# Fitting a nanobody to an IrrE N-terminal-like protein

The starting design is a nanobody that rests all three CDR loops against its target, an IrrE N-terminal-like domain-containing protein from Erysipelotrichaceae.

Target: MGFEDFCRQNNICVTRCCLPKTTKGLCYLLEDTYYVLLNWNYSIEVNKQSLKHELIHILKNHFNTDISSEDDCEKEVDMIMPYADQYLQDYGINME

Starting design: QVQLQESGGGSVQAGGSLRLSCVASGSNAVLIQDDWYRQAPGKQRELVAGINIIGKITYGDFVKGRFTISRDNAKNTVYLQMDSLKPEDTAVYYCAAREVKSPGRLKEYWGHGTQVTVSS

The predicted pose of the binder on its target:
Amino acid sequence: MGFEDFCRQNNICVTRCCLPKTTKGLCYLLEDTYYVLLNWNYSIEVNKQSLKHELIHILKNHFNTDISSEDDCEKEVDMIMPYADQYLQDYGINME
Amino acid sequence: QVQLQESGGGSVQAGGSLRLSCVASGSNAVLIQDDWYRQAPGKQRELVAGINIIGKITYGDFVKGRFTISRDNAKNTVYLQMDSLKPEDTAVYYCAAREVKSPGRLKEYWGHGTQVTVSS
């Protein structure tokens, strides 16, 4: 499954936009749509890393605060990031 | 902490226009949603208009094309242009904003409100 098909099937909207210099990217869930915002002031390579980071939050269901804390969620993503490409590929997501 | 301050309220005759402003200050927070709400005496607070960080706009059903929301990111200001005002638009108008603290965790901020009075 291609990246765009994955996003369509999962109600994920990825957009590059102007964000504060200290924010490389962010993600939020609103009205059943996941919004992934990438700071256009950063390189494509940084944007790709930010995108992988936010996608892992989505795949791990980190938007249900009844299940996990903010700190636990970030620790989990940090553990996965060194292997993010393989992790995403296992879900059928090809970022290349 | 983010602080929101409304301005531009006041009294106007039916058919007139007003422009409300909401200035955000006090933090480098990323605000992903900005809304205007209103509340008339004895009524529940209701959404007037909202705009998100990527520009998607929503209006309450009662607006019917009379109001326009916009945002000036350079000034950290959200506007509500109110045209063709009716006496039933009389209310306290509040701005609200949402900040993403982390995935799944949003923080809301509210202004103190500005009175809009529309006379016949």
């Amino acid at each position: 499954m291609g990246f765009e098909d994955f996003c369509r099937q999962n109600n994920i909207c990825v957009t590059r936009c102007c964000l504060p210099k200290t924010t490389k990217g962010l993600c939020y869930l609103l009205e059943d749509t996941y919004y992934v915002l990438l700071n256009w002031n950063y390189s494509i390579e940084v944007n790709k890393q930010s995108l992988k980071h936010e996608l892992i939050h989505i795949l791990k269901n980190h938007f249900n605060t009844d299940i996990s804390s903010e700190d636990d969620c970030e620790k989990e993503v940090d553990m996965i990031m060194p292997y993010a490409d393989q992790y995403l590929q296992d879900y059928g997501i090809n970022m290349e | 902490q983010v602080q929101l301050q409304e301005s531009g309220g006041g009294s106007v005759q039916a058919g007139g226009s007003l422009r409300l402003s909401c200035v955000a200050s006090g933090s480098n927070a990323v605000l992903i949603q900005d809304d205007w709400y209103r509340q008339a005496p004895g009524k529940q607070r209701e959404l007037v208009a909202g705009i998100n960080i990527i520009g998607k706009i929503t209006y309450g059903d009662f607006v019917k094309g009379r109001f326009t929301i916009s945002r000036d990111n350079a000034k950290n200001t959200v506007y509500l242009q109110m045209d063709s005002l009716k006496p039933e638009d009389t209310a306290v108008y509040y701005c609200a904003a949402r900040e993403v603290k982390s995935p799944g965790r949003l923080k809301e901020y509210w202004g103190h409100g500005t009175q809009v009075t529309v006379s016949s």

Numbering is sequential along each chain, rather than by an antibody scheme. In CDR1, Val30 lies against target Pro20 and Leu26, and Ile32 against target Tyr28. In CDR2, Ile54 meets target Thr15. CDR3 sets Val100 on target Tyr28, Pro103 on target His57 and Phe63, and Ser102 and Arg105 on target Glu70.

Nothing here is measured: the structures are computed, and each change in binding reflects how a model judges that variant's interface. Each design is compared with the parent sequence, the best one so far.

## 1. G104D

Binder Gly104, in CDR3, only grazes target His62, Phe63 and Thr65. What does an aspartate do here?

Prediction: The design is predicted to bind worse. The model cannot place it reliably, so no contacts explain the loss, though nearby target glutamates may disfavor another negative charge.

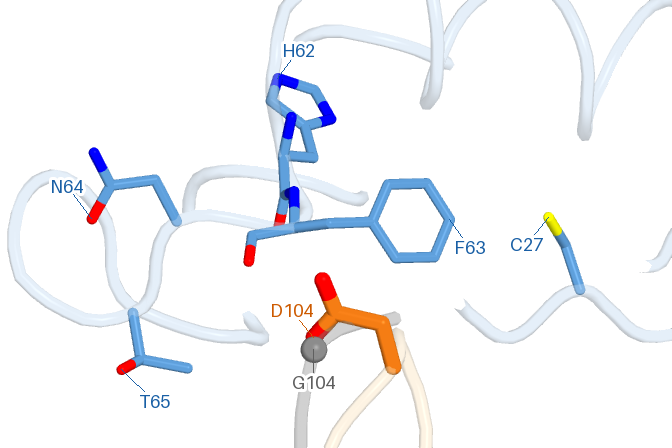
G104D near target His62, Phe63 and Thr65, with the old side chain gray, the new one orange and target residues blue. The close-ups each come from a single predicted structure, whose polar contacts are dashed; the text goes by what most predictions agree on, which may be fewer bonds.

## 2. I54F/G104I

Binder Ile54 rests on target Thr15, while Gly104 makes little contact. How do larger hydrophobic groups fare at both positions?

Prediction: Predicted affinity is lower, with no dependable pose. The ring may crowd the target's strand, or the branched isoleucine may strain CDR3.

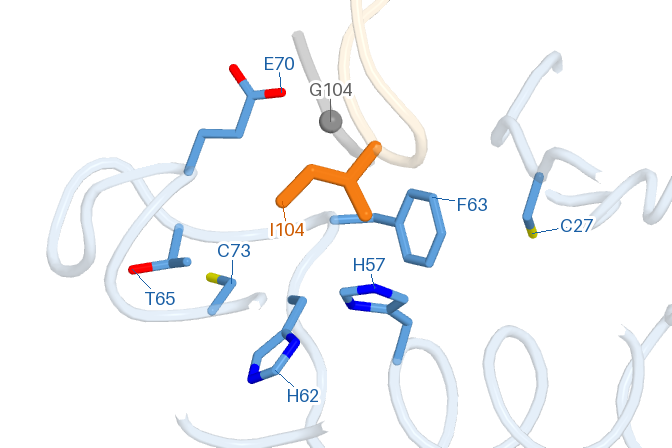
G104I beside target His57, His62 and Phe63.

## 3. K101W/G104A/R105Q

Binder Lys101 brushes target Glu70, and binder Gly104 skims the surface. Binder Arg105 lies along target Thr65, Ser69 and Glu70 and hydrogen-bonds to the Ser68 backbone. What follows from replacing all three?

Prediction: These swaps are predicted to weaken binding greatly, and the pose is uncertain. Removing positive charges near target Glu70 is a plausible cause, but no swap is isolated.

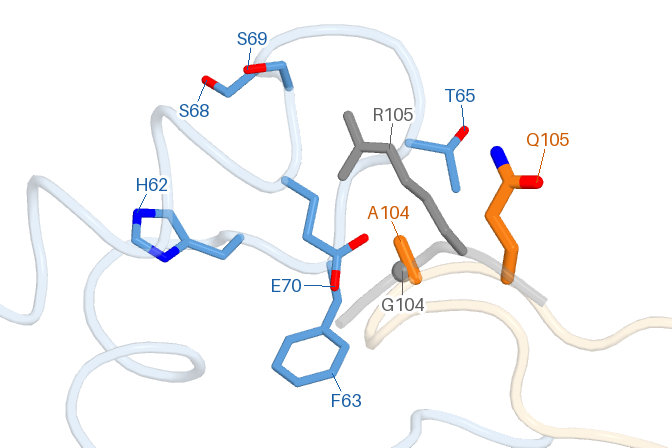
R105Q and G104A near target Thr65, Ser68, Ser69 and Glu70.

## 4. G104R

Binder Gly104 has no side chain to offer target His62 and Phe63. What if it becomes a long, positively charged arginine?

Prediction: Predicted affinity is about the same, so the parent sequence stays. Arg104 lies against target His57, His62 and Phe63, hydrogen-bonds to His57 and the His62 backbone, and forms a salt bridge with Glu74. These contacts bring no net gain, perhaps because ordering and desolvating arginine has a cost.

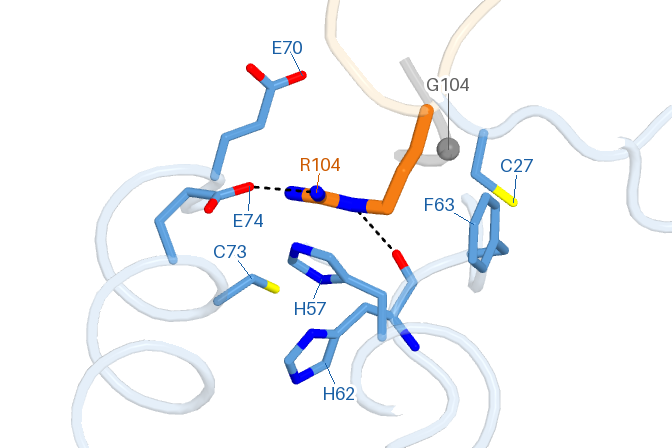
G104R among target His57, His62, Phe63 and Glu74.

## 5. G104E/R105G

Binder Gly104 hardly engages the target, whereas Arg105 reaches target Thr65 and Ser68 through Glu70. What happens with glutamate at the first position and glycine at the second?

Prediction: The nanobody is predicted to bind far more weakly and has no reliable placement. Adding an acid while removing a base probably suits this acidic patch poorly.

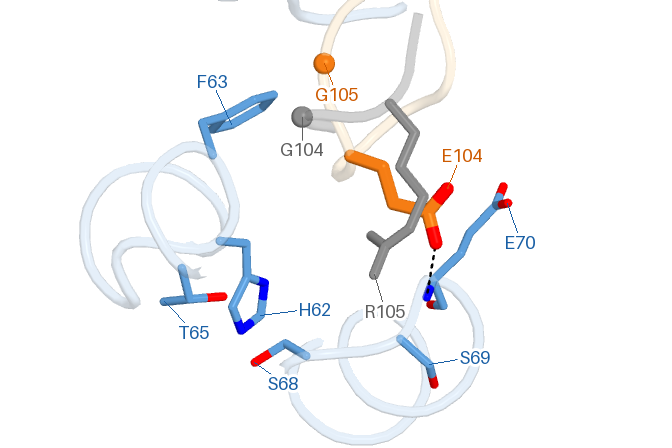
G104E/R105G beside target Phe63, Ser68 and Glu70.

## 6. I53A/S102W/G104N

Binder Ile53 lightly touches target Leu19 and Leu37, binder Ser102 sits on target Glu70, and binder Gly104 makes only glancing contact. How does trimming CDR2 while enlarging CDR3 play out?

Prediction: This combination is predicted to bind worse. Without a trustworthy pose, the cause remains open.

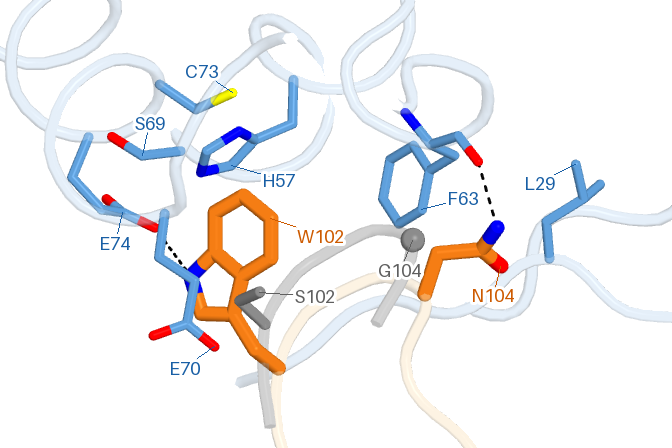
S102W and G104N near target His57, Phe63 and Glu70.

## 7. V30F/G104F

Binder Val30 nestles against target Pro20 and Leu26, and binder Gly104 skims target Phe63. What does phenylalanine do at both sites?

Prediction: The pair is predicted to weaken binding, and no clear pose emerges. Rigid rings may be hard to accommodate at either site, even beside hydrophobic neighbors.

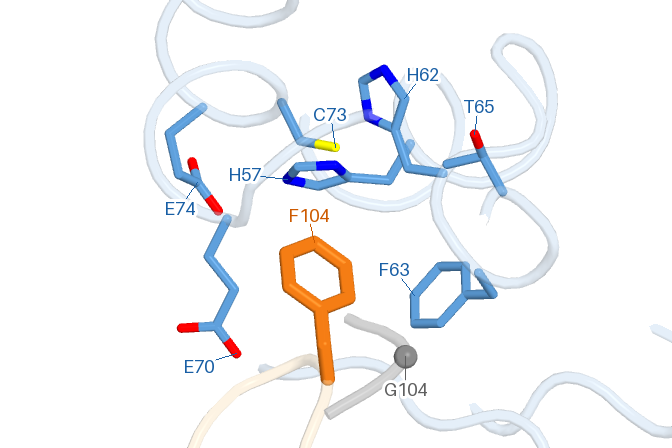
G104F beside target His57, His62 and Phe63.

## 8. I54L/V100L

Binder Ile54 meets target Thr15, and binder Val100 meets target Tyr28. How much does a conservative change to leucine at each matter?

Prediction: Predicted affinity is lower. Leucine stays hydrophobic but branches farther from the backbone, so shape may matter, although the pose is too uncertain to show how.

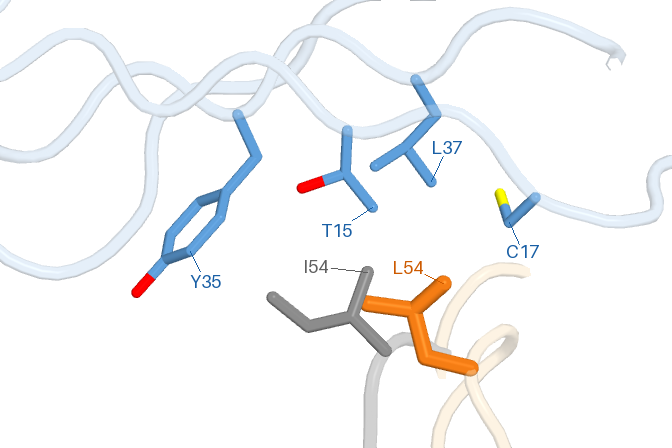
I54L near target Thr15, Cys17, Tyr35 and Leu37.

## 9. I53K/R98S

Binder Ile53 grazes target Leu19 and Leu37, and binder Arg98 grazes target Leu30. What comes of changing these lightly engaged residues?

Prediction: The design is predicted to bind far worse, with no settled pose. Lysine may be unwelcome among leucines, or Arg98 may help support CDR3.

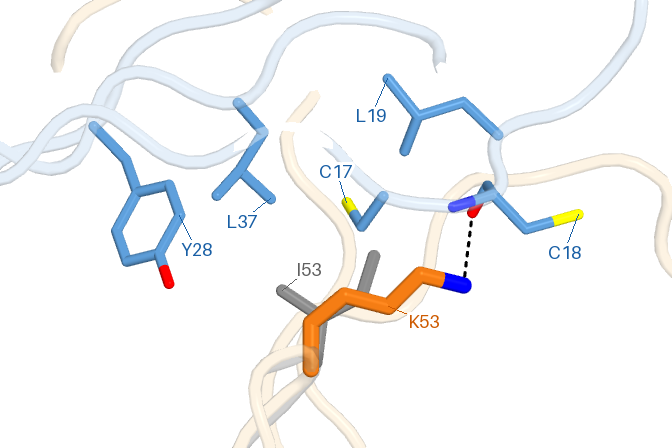
I53K beside target Cys17, Leu19 and Leu37.

## 10. V30I/V100Y

Binder Val30 touches target Pro20 and Leu26, and binder Val100 touches target Tyr28. What happens when both valines grow?

Prediction: This design is predicted to bind more tightly and becomes the parent sequence. Ile30 keeps the same partners, while Tyr100 spans target Leu26 as well as Tyr28. Fuller coverage of this hydrophobic strand probably helps, though neither swap can take sole credit.

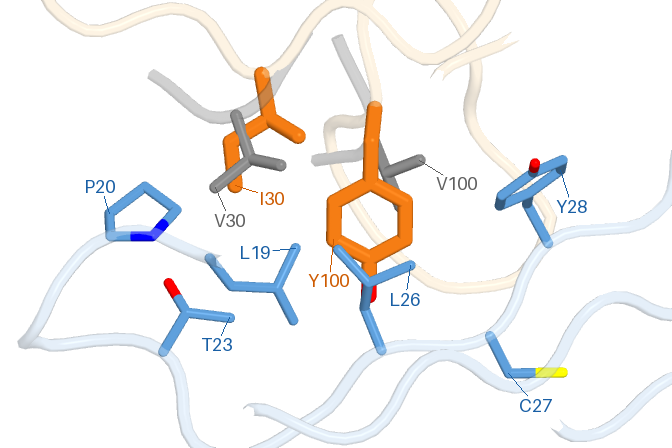
V30I/V100Y against target Pro20, Leu26 and Tyr28.

## 11. P103G

Binder Pro103 leans on target His57 and Phe63. What is the effect of trading its rigid ring for flexible glycine?

Prediction: The swap is predicted to strengthen binding and is carried forward. The Gly103 backbone hydrogen-bonds to target Glu70, although binder Ser102 loses its packing against that residue and binder Arg105 eases away from target Thr65 and Glu70. Glycine may allow a loop shape that other residues resist.

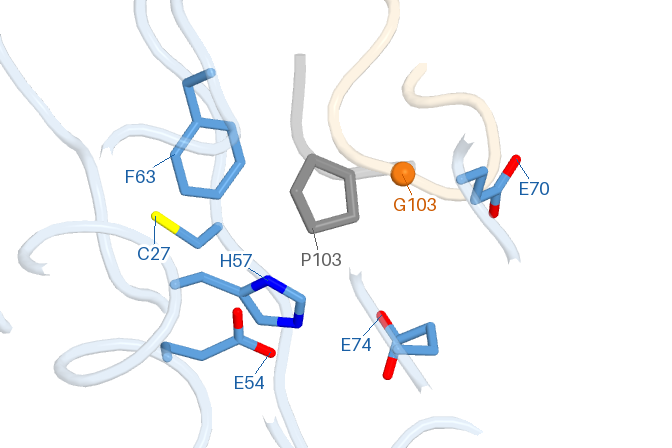
P103G near target His57, Phe63 and Glu70.

## 12. I32R/G103P

Binder Ile32 rests on target Tyr28, and binder Gly103 bonds to target Glu70. What if arginine enters CDR1 as proline returns to CDR3?

Prediction: Predicted affinity is much lower, and the placement is unreliable. Proline undoes the previous gain and has no backbone NH to donate. A charge at the hydrophobic strand may add to the loss.

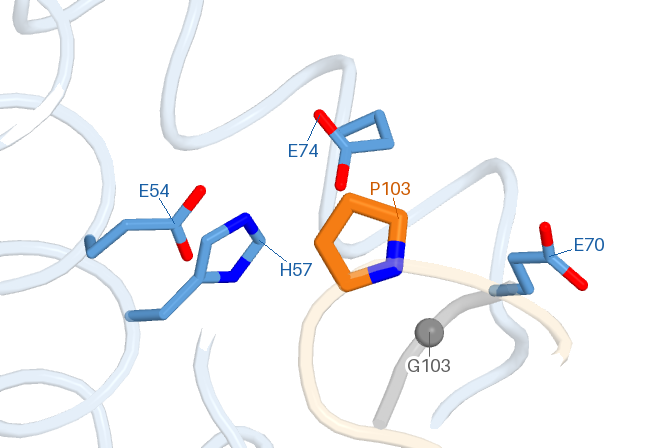
G103P beside target His57, Glu70 and Glu74.

## 13. I32L/G103Y/R105T

Binder Ile32 contacts target Tyr28. Binder Gly103 hydrogen-bonds to target Glu70, which binder Arg105 now only brushes. How do leucine, tyrosine and threonine compare?

Prediction: Together they are predicted to bind far worse. Leu32 still meets target Tyr28, and Thr105 makes no lasting contact. Tyr103 presses against target His57, His62, Phe63, Glu70 and Cys73 and hydrogen-bonds to the Glu70 backbone. These ample contacts do not explain the drop, which may partly reflect losing glycine's freedom.

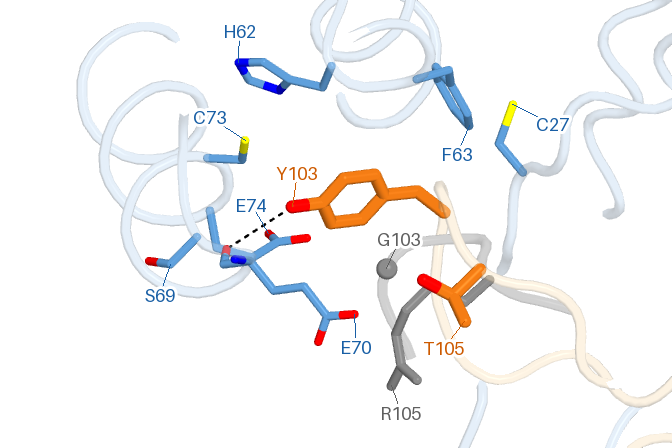
G103Y and R105T near target His62, Phe63, Glu70 and Cys73.

## 14. G103D

Binder Gly103 holds target Glu70 through its backbone. What does aspartate alone do here?

Prediction: The nanobody is predicted to bind more weakly. Asp103 sits against target Glu70, bringing like charges together, and binder Ile54 loses a contact with target Cys17. Repulsion and reduced flexibility are both plausible causes.

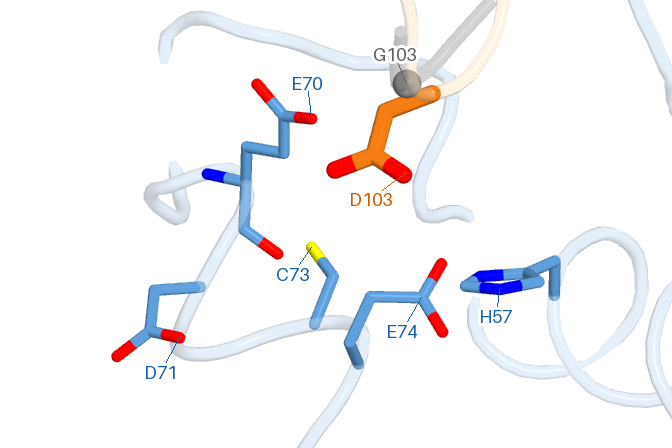
G103D beside target Glu70, Asp71 and Glu74.

## 15. I32V/G104R/L106I

Binder Ile32 and Leu106 both lie on target Tyr28, while binder Gly104 skims target Cys27, Tyr28 and Phe63. How does arginine fare in this setting, alongside two conservative swaps?

Prediction: Predicted affinity is higher, and all three swaps enter the parent sequence. Val32 and Ile106 stay on target Tyr28. Arg104 lies against target Cys27, His57 and Phe63, hydrogen-bonds to His57 and the His62 backbone, and forms salt bridges with Glu70 and Glu74. Binder Ser102 and Gly103 give up their hydrogen bonds to target Glu70.

Since G104R was neutral in design 4, the altered loop may now position arginine better, or the accompanying swaps may supply the gain.

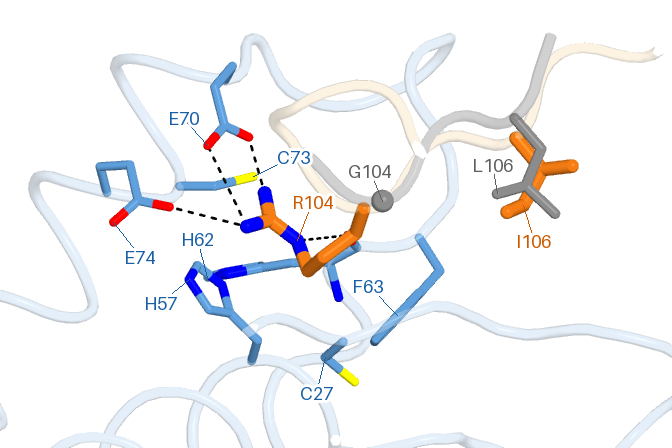
G104R and L106I with target Cys27, His57, Phe63, Glu70 and Glu74.

## 16. I30M/I53L/R104S

Binder Ile30 touches target Pro20 and Leu26, binder Ile53 rests on target Leu37, and binder Arg104 engages the target's histidines and glutamates. What follows when all three change?

Prediction: The swaps are predicted to weaken binding sharply. Met30 keeps the same partners, but Leu53 only grazes target Leu19 and Leu37. Ser104 touches target Phe63 and hydrogen-bonds to the Cys27 backbone, while binder Ser102 and Gly103 regain their bonds to target Glu70. Losing the salt bridges probably matters, though the looser CDR2 contact may contribute.

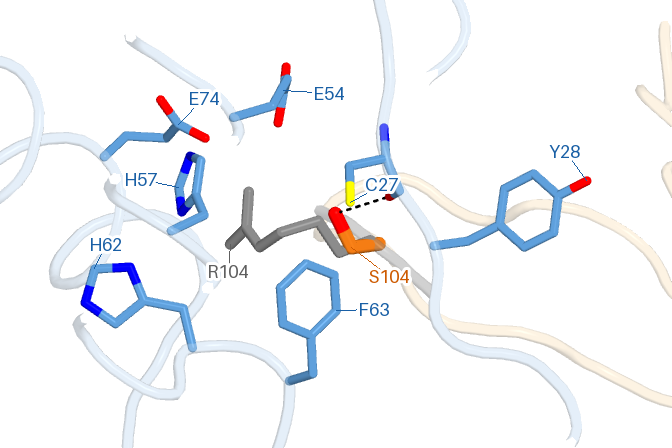
R104S near target Cys27, His57, Phe63 and Glu74.

## What the target wants

Design 15 is the best overall. It carries V30I/I32V/V100Y/P103G/G104R/L106I, has a confidently modelled interface, and is predicted to bind far better than the start.

Final design: QVQLQESGGGSVQAGGSLRLSCVASGSNAILVQDDWYRQAPGKQRELVAGINIIGKITYGDFVKGRFTISRDNAKNTVYLQMDSLKPEDTAVYYCAAREYKSGRRIKEYWGHGTQVTVSS

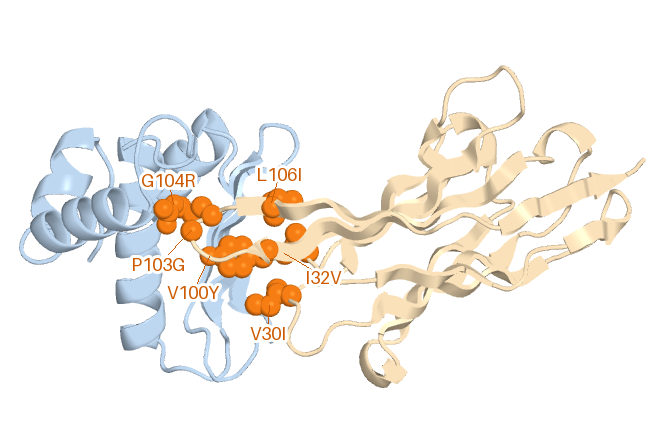
The final complex, with the target pale blue, the binder pale orange and side chains that differ from the start as orange spheres.

The predictions favor hydrophobic cover for the target's strands and adjoining loop. Binder Ile30 sits on target Pro20 and Leu26, the aromatic binder Tyr100 spans target Leu26 and Tyr28, and the compact binder Val32 and Ile106 also meet Tyr28. Binder Ile53 and Ile54 cover target Leu37 and Thr15, respectively, while binder Gln33 and Arg98 rest on target Leu30.

At the target's patch of His57, His62, Glu70 and Glu74, they favor a flexible glycine at binder position 103 followed by a long, positive, hydrogen-bonding arginine at 104.

They disfavor acids at binder positions 103 and 104. On the less direct evidence of combined swaps, they also disfavor removing CDR3 arginines, putting charges at 32 or 53, and placing bulky rings at 30, 54 or 102 through 104.